Target, the cytoplasmic chaperone TorD from Sphingomonas (possibly one domain of it): MEQLSPTDALREAISRVGSQSAMGRLVGVTQAAVWGWLKLNKPLPAEHVLLVERETGIPKEVLRPDIYPDDSATPRASLEPAR

Starting nanobody (VHH), numbered sequentially along the chain rather than by an antibody scheme: DVQLVESGGGLVQPGGSLRLSCAASGDKLEDYVNGWYRQAPGKQRELVATILLSGTINYADSVKGRFTISRDNAKNTVYLQMNSLRPEDTAVYYCNAWPARRSLPLGNYWGQGTLVTVSS

Here is the predicted structure of the unmutated complex.
């Protein structure tokens, strides 16, 4: 079963936000910084993960699986902030 | 589950306007990231506009200033107002809804599409 890589999750997040420039405005960096993440196949930086999850709906476990383990089988209150 | 139905497509002359509607049933669109996408023949589907969960709106550069996305929560409907239409805007337009989810795999909901043809 194929999963989105963290870089592909970043690309999807940027697509939902609209553009690299729009992502930069959302998370408080330049468009060039966002481009640099993609150029180097980096995931979304850790400090932006919760905001991007909140705004785009892409789970933090997909954006940064190295930081947030997948607990999709757990039927309990979300670790997500209130909407 | 949410079901999405687009309408409002048609044939229009360059410079004309159309308003697309995406009516949702089964759930409230305000709990989703909503977007309009389009696919021209032989091309990949591309983002046109999106409304984020906070209500922040973003547009593709190619439509900025000409298209307006909006949502009427009382009617559970997302709109795309398209002005100053050009032949290159010809495509099937799809709305989608991305739920706020905590689980994998990522899922979203798409409508069936509505055709917009811009031609003299």
């Amino acid at each position: 079963m194929e999963q989105l890589s963290p870089t592909d999750a970043l690309r999807e997040a940027i697509s939902r936000v609209g553009s690299q420039s729009a992502m930069g405005r959302l998370v408080g960096v330049t468009q060039a910084a966002v481009w640099g993440w993609l150029k180097l196949n980096k995931p979304l930086p850790a400090e932006h993960v919760l905001l991007v999850e909140r705004e785009t709906g892409i789970p933090k476990e997909v954006l940064r699986p190295d930081i947030y383990p997948d607990d999709s089988a757990t039927p309990r209150a979300s670790l997500e902030p209130a909407r | 589950d949410v079901q999405l139905v687009e309408s409002g497509g048609g044939l229009v002359q360059p410079g004309g306007s159309l308003r697309l509607s995406c009516a949702a049933s089964g759930d409230k669109l305000e709990d989703y990231v909503n977007g309009w996408y389009r696919q021209a023949p032989g091309k990949q589907r591309e983002l046109v506009a999106t409304i984020l969960l906070s209500g922040t709106i973003n547009y593709a550069d190619s439509v900025k200033g000409r298209f307006t996305i909006s949502r009427d929560n009382a009617k559970n409907t997302v709109y795309l107002q398209m002005n100053s239409l050009r032949p290159e805007d010809t495509a099937v337009y799809y709305c989608n809804a991305w739920p706020a989810r905590r689980s994998l795999p990522l899922g979203n909901y798409w409508g069936q599409g509505t055709l917009v043809t811009v031609s003299s």

The site on the target includes the helical residues Arg16, Val17, Ala22, Arg25, Leu26, Arg54, Glu55 and Thr56, along with nearby loops. All structures here are computed models, so every effect on binding is a prediction rather than a measurement.

At the start, the binder's CDR2 lies against target Val17 and Glu55, hydrogen bonding to Glu55 and to the backbone of target Arg16 and Val17. Binder Val33 in CDR1 rests on target Thr56, framework Leu47 on target Gly18, and CDR3 reaches target Glu12, Arg16 and Ile58. Each mutant is built on the best design so far and compared with it. Mutations always refer to the binder.

Trp98 to Met, in CDR3, is predicted to boost binding. The tryptophan lies against target Glu12 and Arg16, whereas the methionine keeps only Arg16. A slimmer, flexible side chain may fit along the arginine's aliphatic stem more easily than a rigid double ring. Met98 is carried forward.

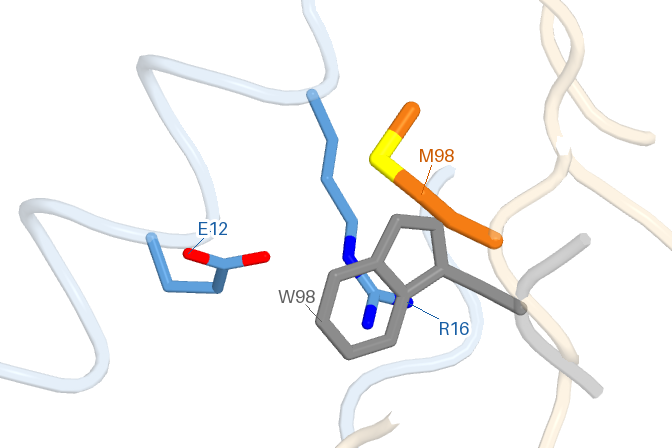
Trp98 to Met beside target Glu12 and Arg16, with the old side chain in gray, the new one in orange and target residues in blue. Throughout, dashed lines are the polar contacts of just the one model drawn; some don't hold up in repeat predictions, and the text doesn't count them.

With Asn58 to Arg in CDR2 and Gly107 to Ser in CDR3, computed binding goes down sharply, and the mutant has no reliable docked position. Binder Asn58 hydrogen bonds to target Arg25 and the backbone of Val17 while resting on Ala22; binder Gly107 only grazes target Arg16. An arginine at 58 would probably lose those bonds and bring positive charge up to Arg25, although the serine may also contribute. Neither mutation is kept.

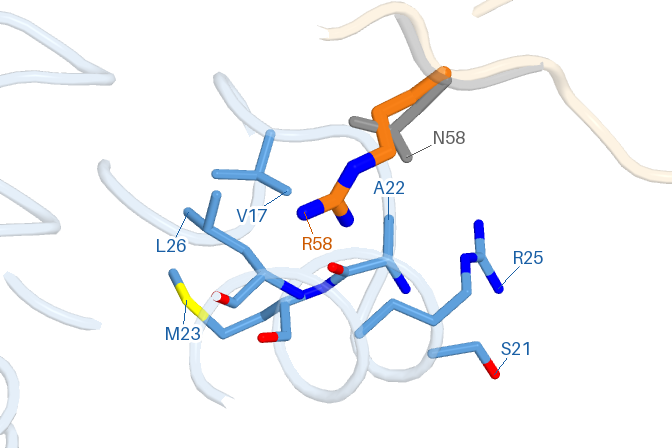
Asn58 to Arg, laid onto the earlier design's pose, with target Val17, Ala22, Arg25 and Leu26.

The mutant combining Leu52 to Asn in CDR2 with Leu106 to Ile in CDR3 is predicted to bind far more weakly, and its placement becomes uncertain. Binder Leu52 sits against target Val17, Leu26 and Glu55, and binder Leu106 against target Leu4 and Ile58. A polar amide seems poorly suited to the largely nonpolar patch around position 52, but the two effects cannot be separated here. Both leucines stay.

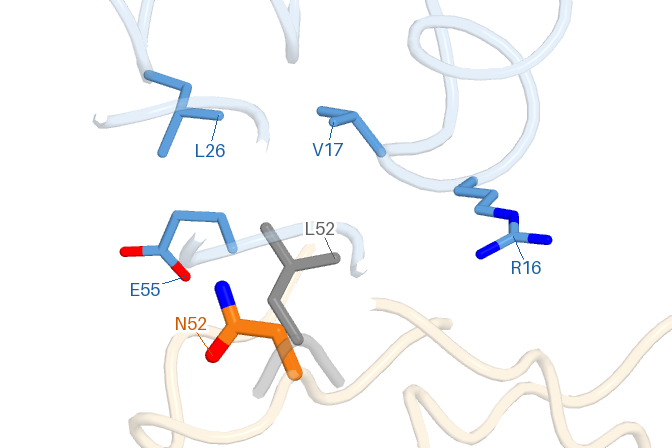
Leu52 to Asn, laid onto the earlier design's pose, with target Arg16, Val17, Leu26 and Glu55.

Leu52 to Ile on its own is computed to be strongly unfavorable. The leucine's contacts with target Val17, Leu26 and Glu55 give way to a model with no dependable binding arrangement. Isoleucine is equally large and similarly hydrophobic but branches closer to the backbone, which suggests that shape matters here as well as polarity. Leu52 is retained.

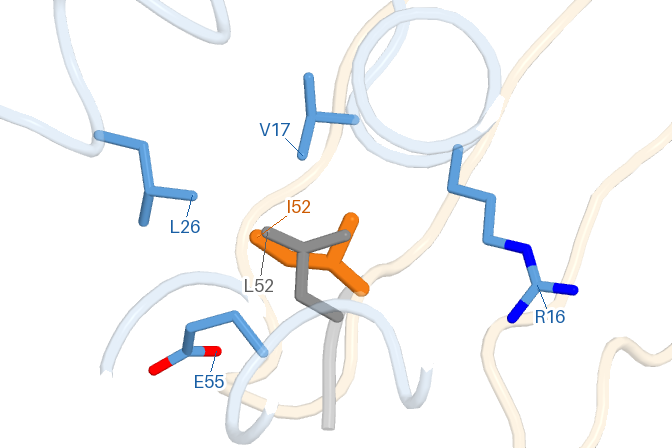
Leu52 to Ile with target Arg16, Val17, Leu26 and Glu55.

Val33 to Leu, in CDR1, is predicted to diminish binding greatly. The valine rests on target Thr56, and with leucine the nanobody no longer docks convincingly. The space between the two proteins may be too tight for a longer side chain, so valine remains.

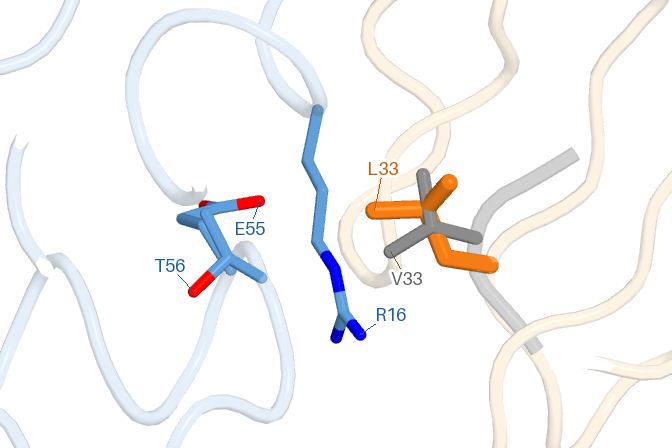
Val33 to Leu with target Arg16, Glu55 and Thr56.

When Ala100 to Phe and Asn108 to Asp are made together in CDR3, computed binding goes up. The alanine touches target Gly57, while the phenylalanine spreads over target Ile58, Pro59 and Val62, a nonpolar surface well suited to an aromatic ring. Binder Asn108 only brushes target Glu12, and the aspartate places a like charge near it. The ring is thus the likelier source of the gain, though it is not tested alone. Both mutations enter the best design so far.

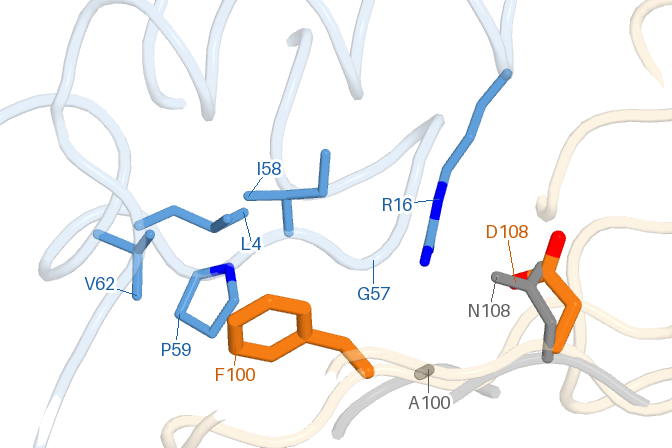
Ala100 to Phe and Asn108 to Asp, with the old binder laid onto the new pose, near target Arg16, Ile58, Pro59 and Val62.

The Leu52 to Val mutant is predicted to bind much worse. Valine contacts target Val17 and Glu55 just as leucine does, and the binder even adds contacts elsewhere: Val33 meets target Arg16, Thr50 hydrogen bonds to the backbone of target Val17, and Ser54 gains a backbone hydrogen bond to target Glu55. These contacts do not explain the loss, although a shorter side chain branched near the backbone may fill the space less well. The mutation is dropped.

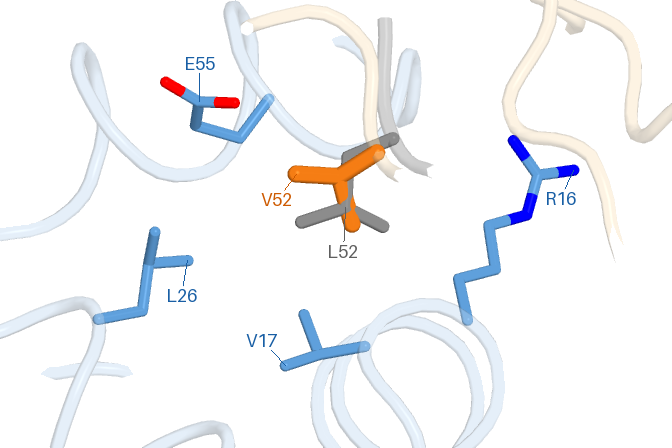
Leu52 to Val with target Arg16, Val17, Leu26 and Glu55.

Thr56 to Ile in CDR2, together with Met98 to Phe and Ser103 to Gly in CDR3, is computed to be unfavorable. Binder Phe98 still lies on target Arg16 but lacks the backbone hydrogen bond that Met98 makes to it. Binder Ile56 skims target Leu26 as well as the Glu55 that threonine skims, and binder Gly103 loses serine's faint contact with target Met1 and Glu2. Elsewhere, binder Ser54 gains a backbone hydrogen bond to target Glu55, and binder Asp108 is no longer close to target Glu12. A ring at 98 may be the liability, as with tryptophan, but no mutation is isolated and the set is discarded.

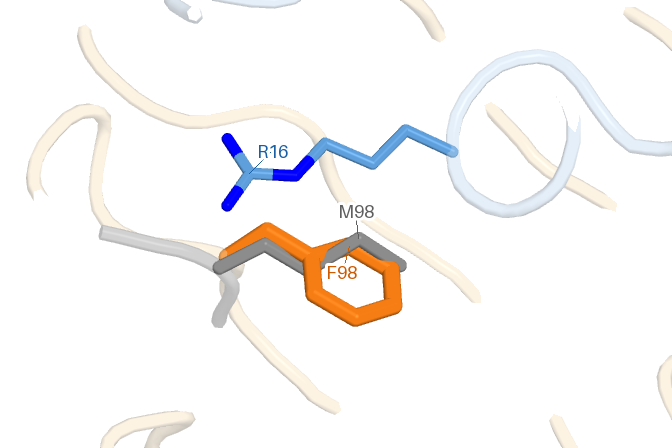
Met98 to Phe beside target Arg16.

Pairing Leu52 to Tyr with Leu106 to Glu is predicted to diminish binding severely, leaving no credible model of the complex. In the best design so far, binder Leu52 contacts target Val17 and Glu55, and binder Leu106 now lies against target Glu12. Tyrosine could crowd the first site and glutamate could be repelled at the second. Neither is adopted.

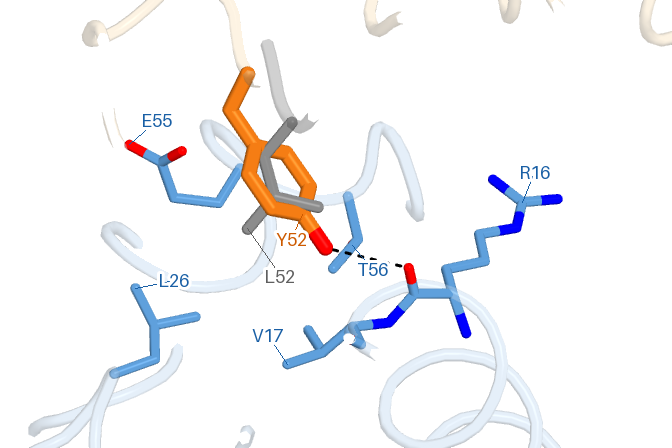
Leu52 to Tyr with target Val17, Leu26, Glu55 and Thr56.

For Leu52 to Asn combined with Phe100 to Leu and Arg102 to Tyr, computed binding goes down steeply, and the docking is again unresolved. The mutations remove the leucine from target Val17 and Glu55, the ring from target Ile58, Pro59 and Val62, and the arginine's salt bridges to target Glu61 and Asp70. Given the other results at 52, the asparagine might suffice for the loss, so this mutant says little about the two CDR3 positions. It is set aside.

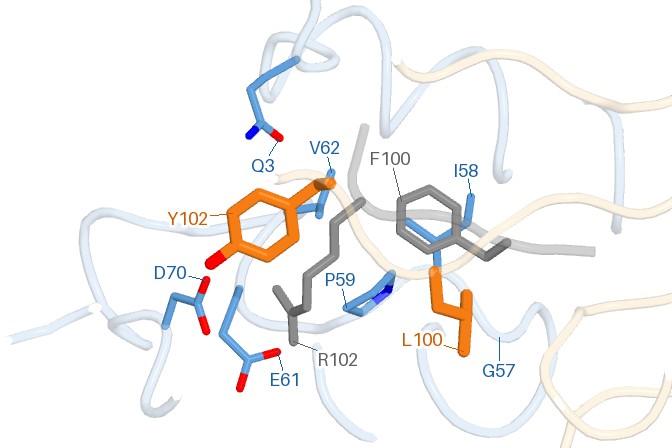
Arg102 to Tyr and Phe100 to Leu with target Ile58, Pro59, Glu61, Val62 and Asp70.

The single mutation Leu52 to Pro is computed to be highly unfavorable. In place of leucine's fit against target Val17 and Glu55, there is no well-defined interface. Proline has less reach and constrains the backbone, which could disturb the neighboring binder residues Leu53 and Ser54 that hydrogen bond to target Glu55. Leucine again stays.

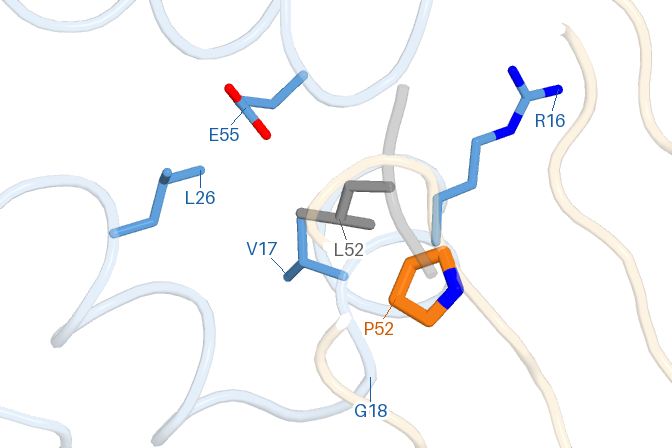
Leu52 to Pro with target Arg16, Val17, Leu26 and Glu55.

Ser54 to Tyr in CDR2 with Leu106 to Glu is predicted to leave binding about the same. The tyrosine trades serine's hydrogen bond to target Glu55 for a contact with target Arg54, and the glutamate gives up leucine's contact with target Glu12. New interactions may compensate: binder Thr56 hydrogen bonds to target Glu55, and binder Arg101 meets target Glu12 in a salt bridge. That Glu106 is tolerated here points toward Tyr52 as the problem in their earlier pairing. The best design so far is unchanged.

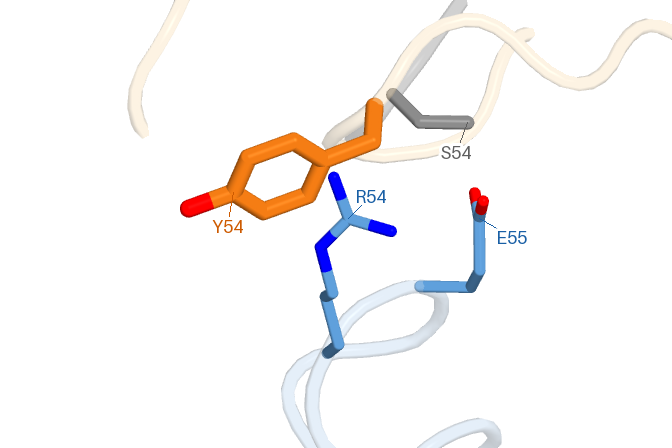
Ser54 to Tyr with target Arg54 and Glu55.

A mutant carrying Ile57 to Thr in CDR2, plus Ser103 to Gly and Leu104 to Tyr in CDR3, is predicted to bind more tightly. Binder position 57 has no lasting contact with either residue, but CDR3 shifts its hold on the target's N-terminus. Before, binder Leu104 forms a main-chain hydrogen bond with target Glu2 and rests on Glu2 and Leu4, while Ser103 grazes target Met1 and Glu2. Afterward, binder Gly103 pairs its backbone with that of target Leu4, and Tyr104 lies on target Met1. Glycine's flexibility may allow the new pairing, though it makes no such bond in the earlier Gly103 mutant, so the credit stays with the group. All three are carried forward.

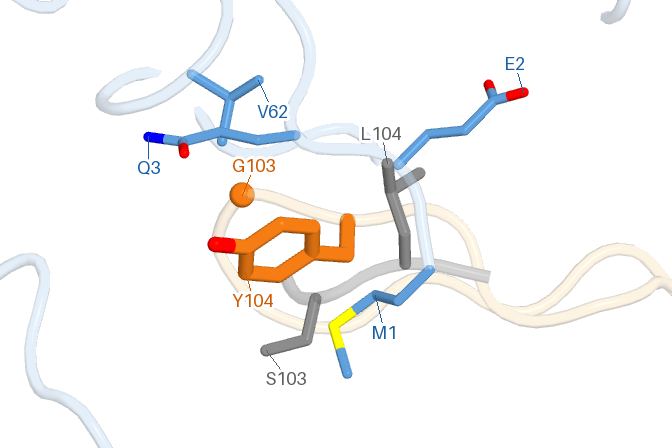
Leu104 to Tyr and Ser103 to Gly, with the old binder laid onto the new pose, near target Met1, Glu2, Gln3 and Val62.

Ser54 to Asn with Pro105 to Val in CDR3 is predicted to bind far worse. The asparagine keeps serine's hydrogen bond to target Glu55 and also leans against that residue, and the valine touches target Leu4 as proline does. The contacts therefore offer no explanation. Proline may help hold CDR3 in shape, but that is untested, and both original residues are retained.

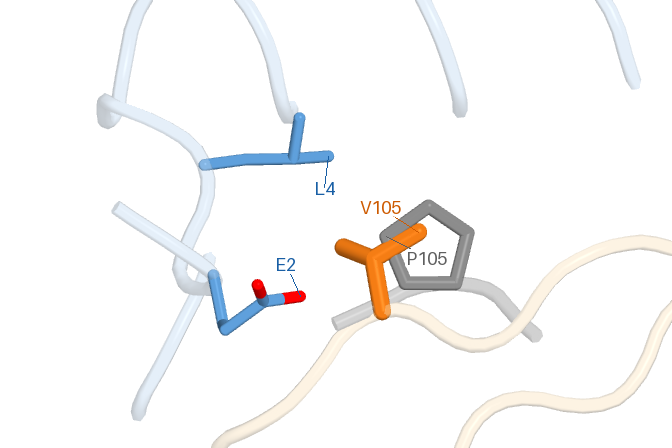
Pro105 to Val with target Glu2 and Leu4.

Val33 to Leu together with Arg101 to Asn in CDR3 is computed to be very unfavorable, and the nanobody's position cannot be assigned with confidence. Binder Val33 now contacts both target Arg16 and Thr56, whereas binder Arg101 has no persistent partner. Since Leu33 alone also gives a large predicted loss, crowding at that position is the likelier cause. The pair is not kept.

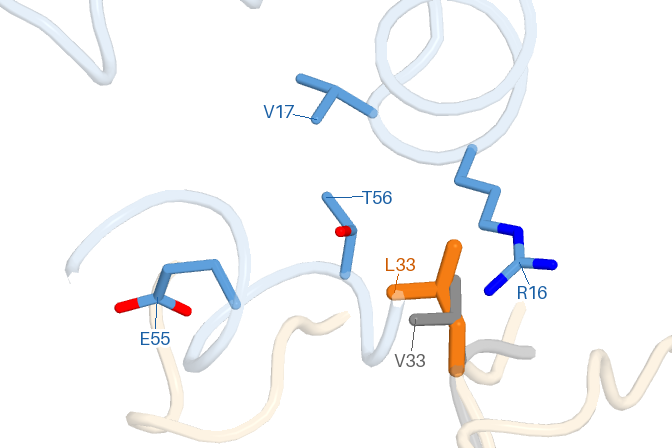
Val33 to Leu with target Arg16, Val17, Glu55 and Thr56.

With Leu52 to Ile and Arg101 to Lys, computed binding goes down by a large margin. Isoleucine reaches the same target residues as leucine, Val17, Leu26 and Glu55, and neither residue at binder position 101 engages the target consistently. Nearby, binder Thr50 exchanges its packing against target Val17 for a hydrogen bond to that residue's backbone, and binder Asn58 loses its own bond to the same backbone. The altered branching at 52 may shift how CDR2 sits, consistent with the result for isoleucine alone. Both mutations are discarded.

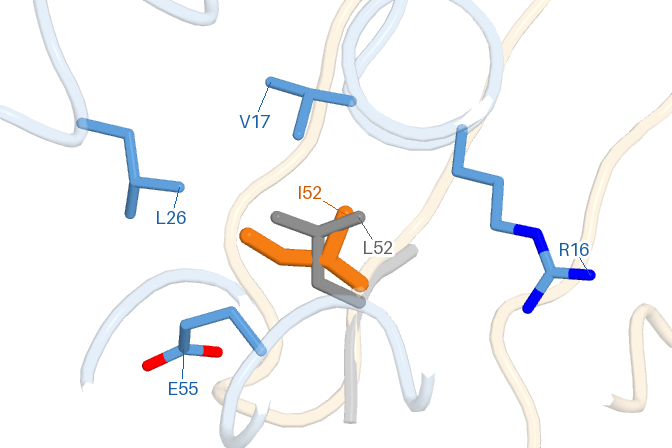
Leu52 to Ile with target Arg16, Val17, Leu26 and Glu55.

The combination of Asp31 to Arg in CDR1 and Thr56 to Ile is predicted to bind better. Binder position 31 makes no regular contact before or after, and the isoleucine adds only a light touch on target Leu26 to the one threonine makes on Glu55. These contacts hardly account for the gain; extra nonpolar surface or the reversed charge may help. Both mutations are kept. With Ile56 and Gly103 each now present in an improved mutant, Phe98 looks the likeliest cause of the predicted loss when the three appear together.

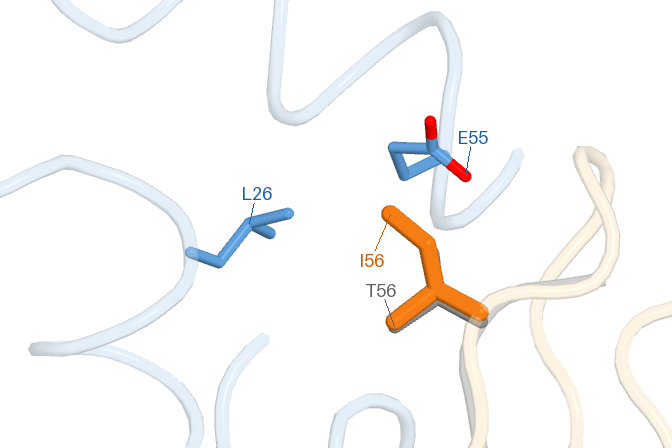
Binder Thr56 to Ile with target Leu26 and Glu55.

This mutant is the best overall, with a confidently modeled interface, and it is predicted to bind far better than the starting nanobody. It carries Asp31 to Arg, Thr56 to Ile, Ile57 to Thr, Trp98 to Met, Ala100 to Phe, Ser103 to Gly, Leu104 to Tyr and Asn108 to Asp.

Final sequence: DVQLVESGGGLVQPGGSLRLSCAASGDKLERYVNGWYRQAPGKQRELVATILLSGITNYADSVKGRFTISRDNAKNTVYLQMNSLRPEDTAVYYCNAMPFRRGYPLGDYWGQGTLVTVSS

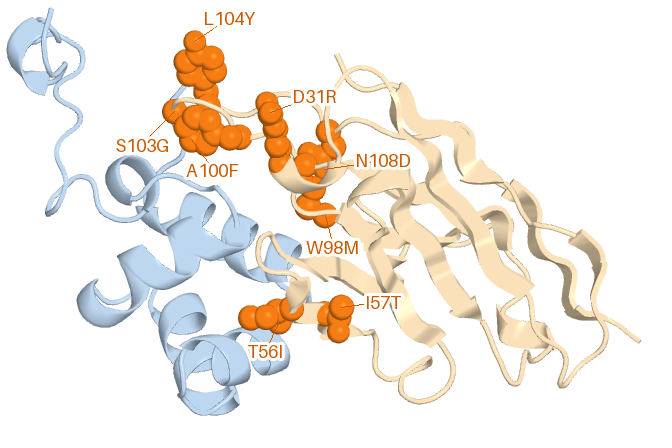
The whole final complex, with the target in pale blue, the binder in pale orange and side chains that differ from the start as orange spheres.

For this target, the predictions favor a closely fitted CDR2. Binder position 52 calls for leucine against target Val17, Leu26 and Glu55: isoleucine, valine and proline each cause a large predicted loss, as do the combinations containing asparagine or tyrosine. Around it, binder Thr50 and Asn58 hydrogen bond to the backbone of target Arg16 and Val17, Asn58 also bonds to target Arg25, and binder Leu53 and Ser54 hold target Glu55. A small polar residue appears to suit 58, and positive charge is probably best avoided there, particularly as binder Lys64 already lies near target Arg25. At binder position 33, against target Arg16 and Thr56, compact valine is preferred to leucine.

In CDR3, the predictions favor flexible methionine over an aromatic ring at 98, beside target Arg16, which also takes a backbone hydrogen bond from binder Pro99. On the weaker evidence of combined mutations, they support phenylalanine at 100 over target Pro59, glycine at 103 paired with the backbone of target Leu4, and keeping Pro105 and the salt bridge from Arg102 to target Asp70. The clearest thing to avoid is a change of shape at binder position 33 or 52, where even conservative substitutions are computed to be strongly unfavorable.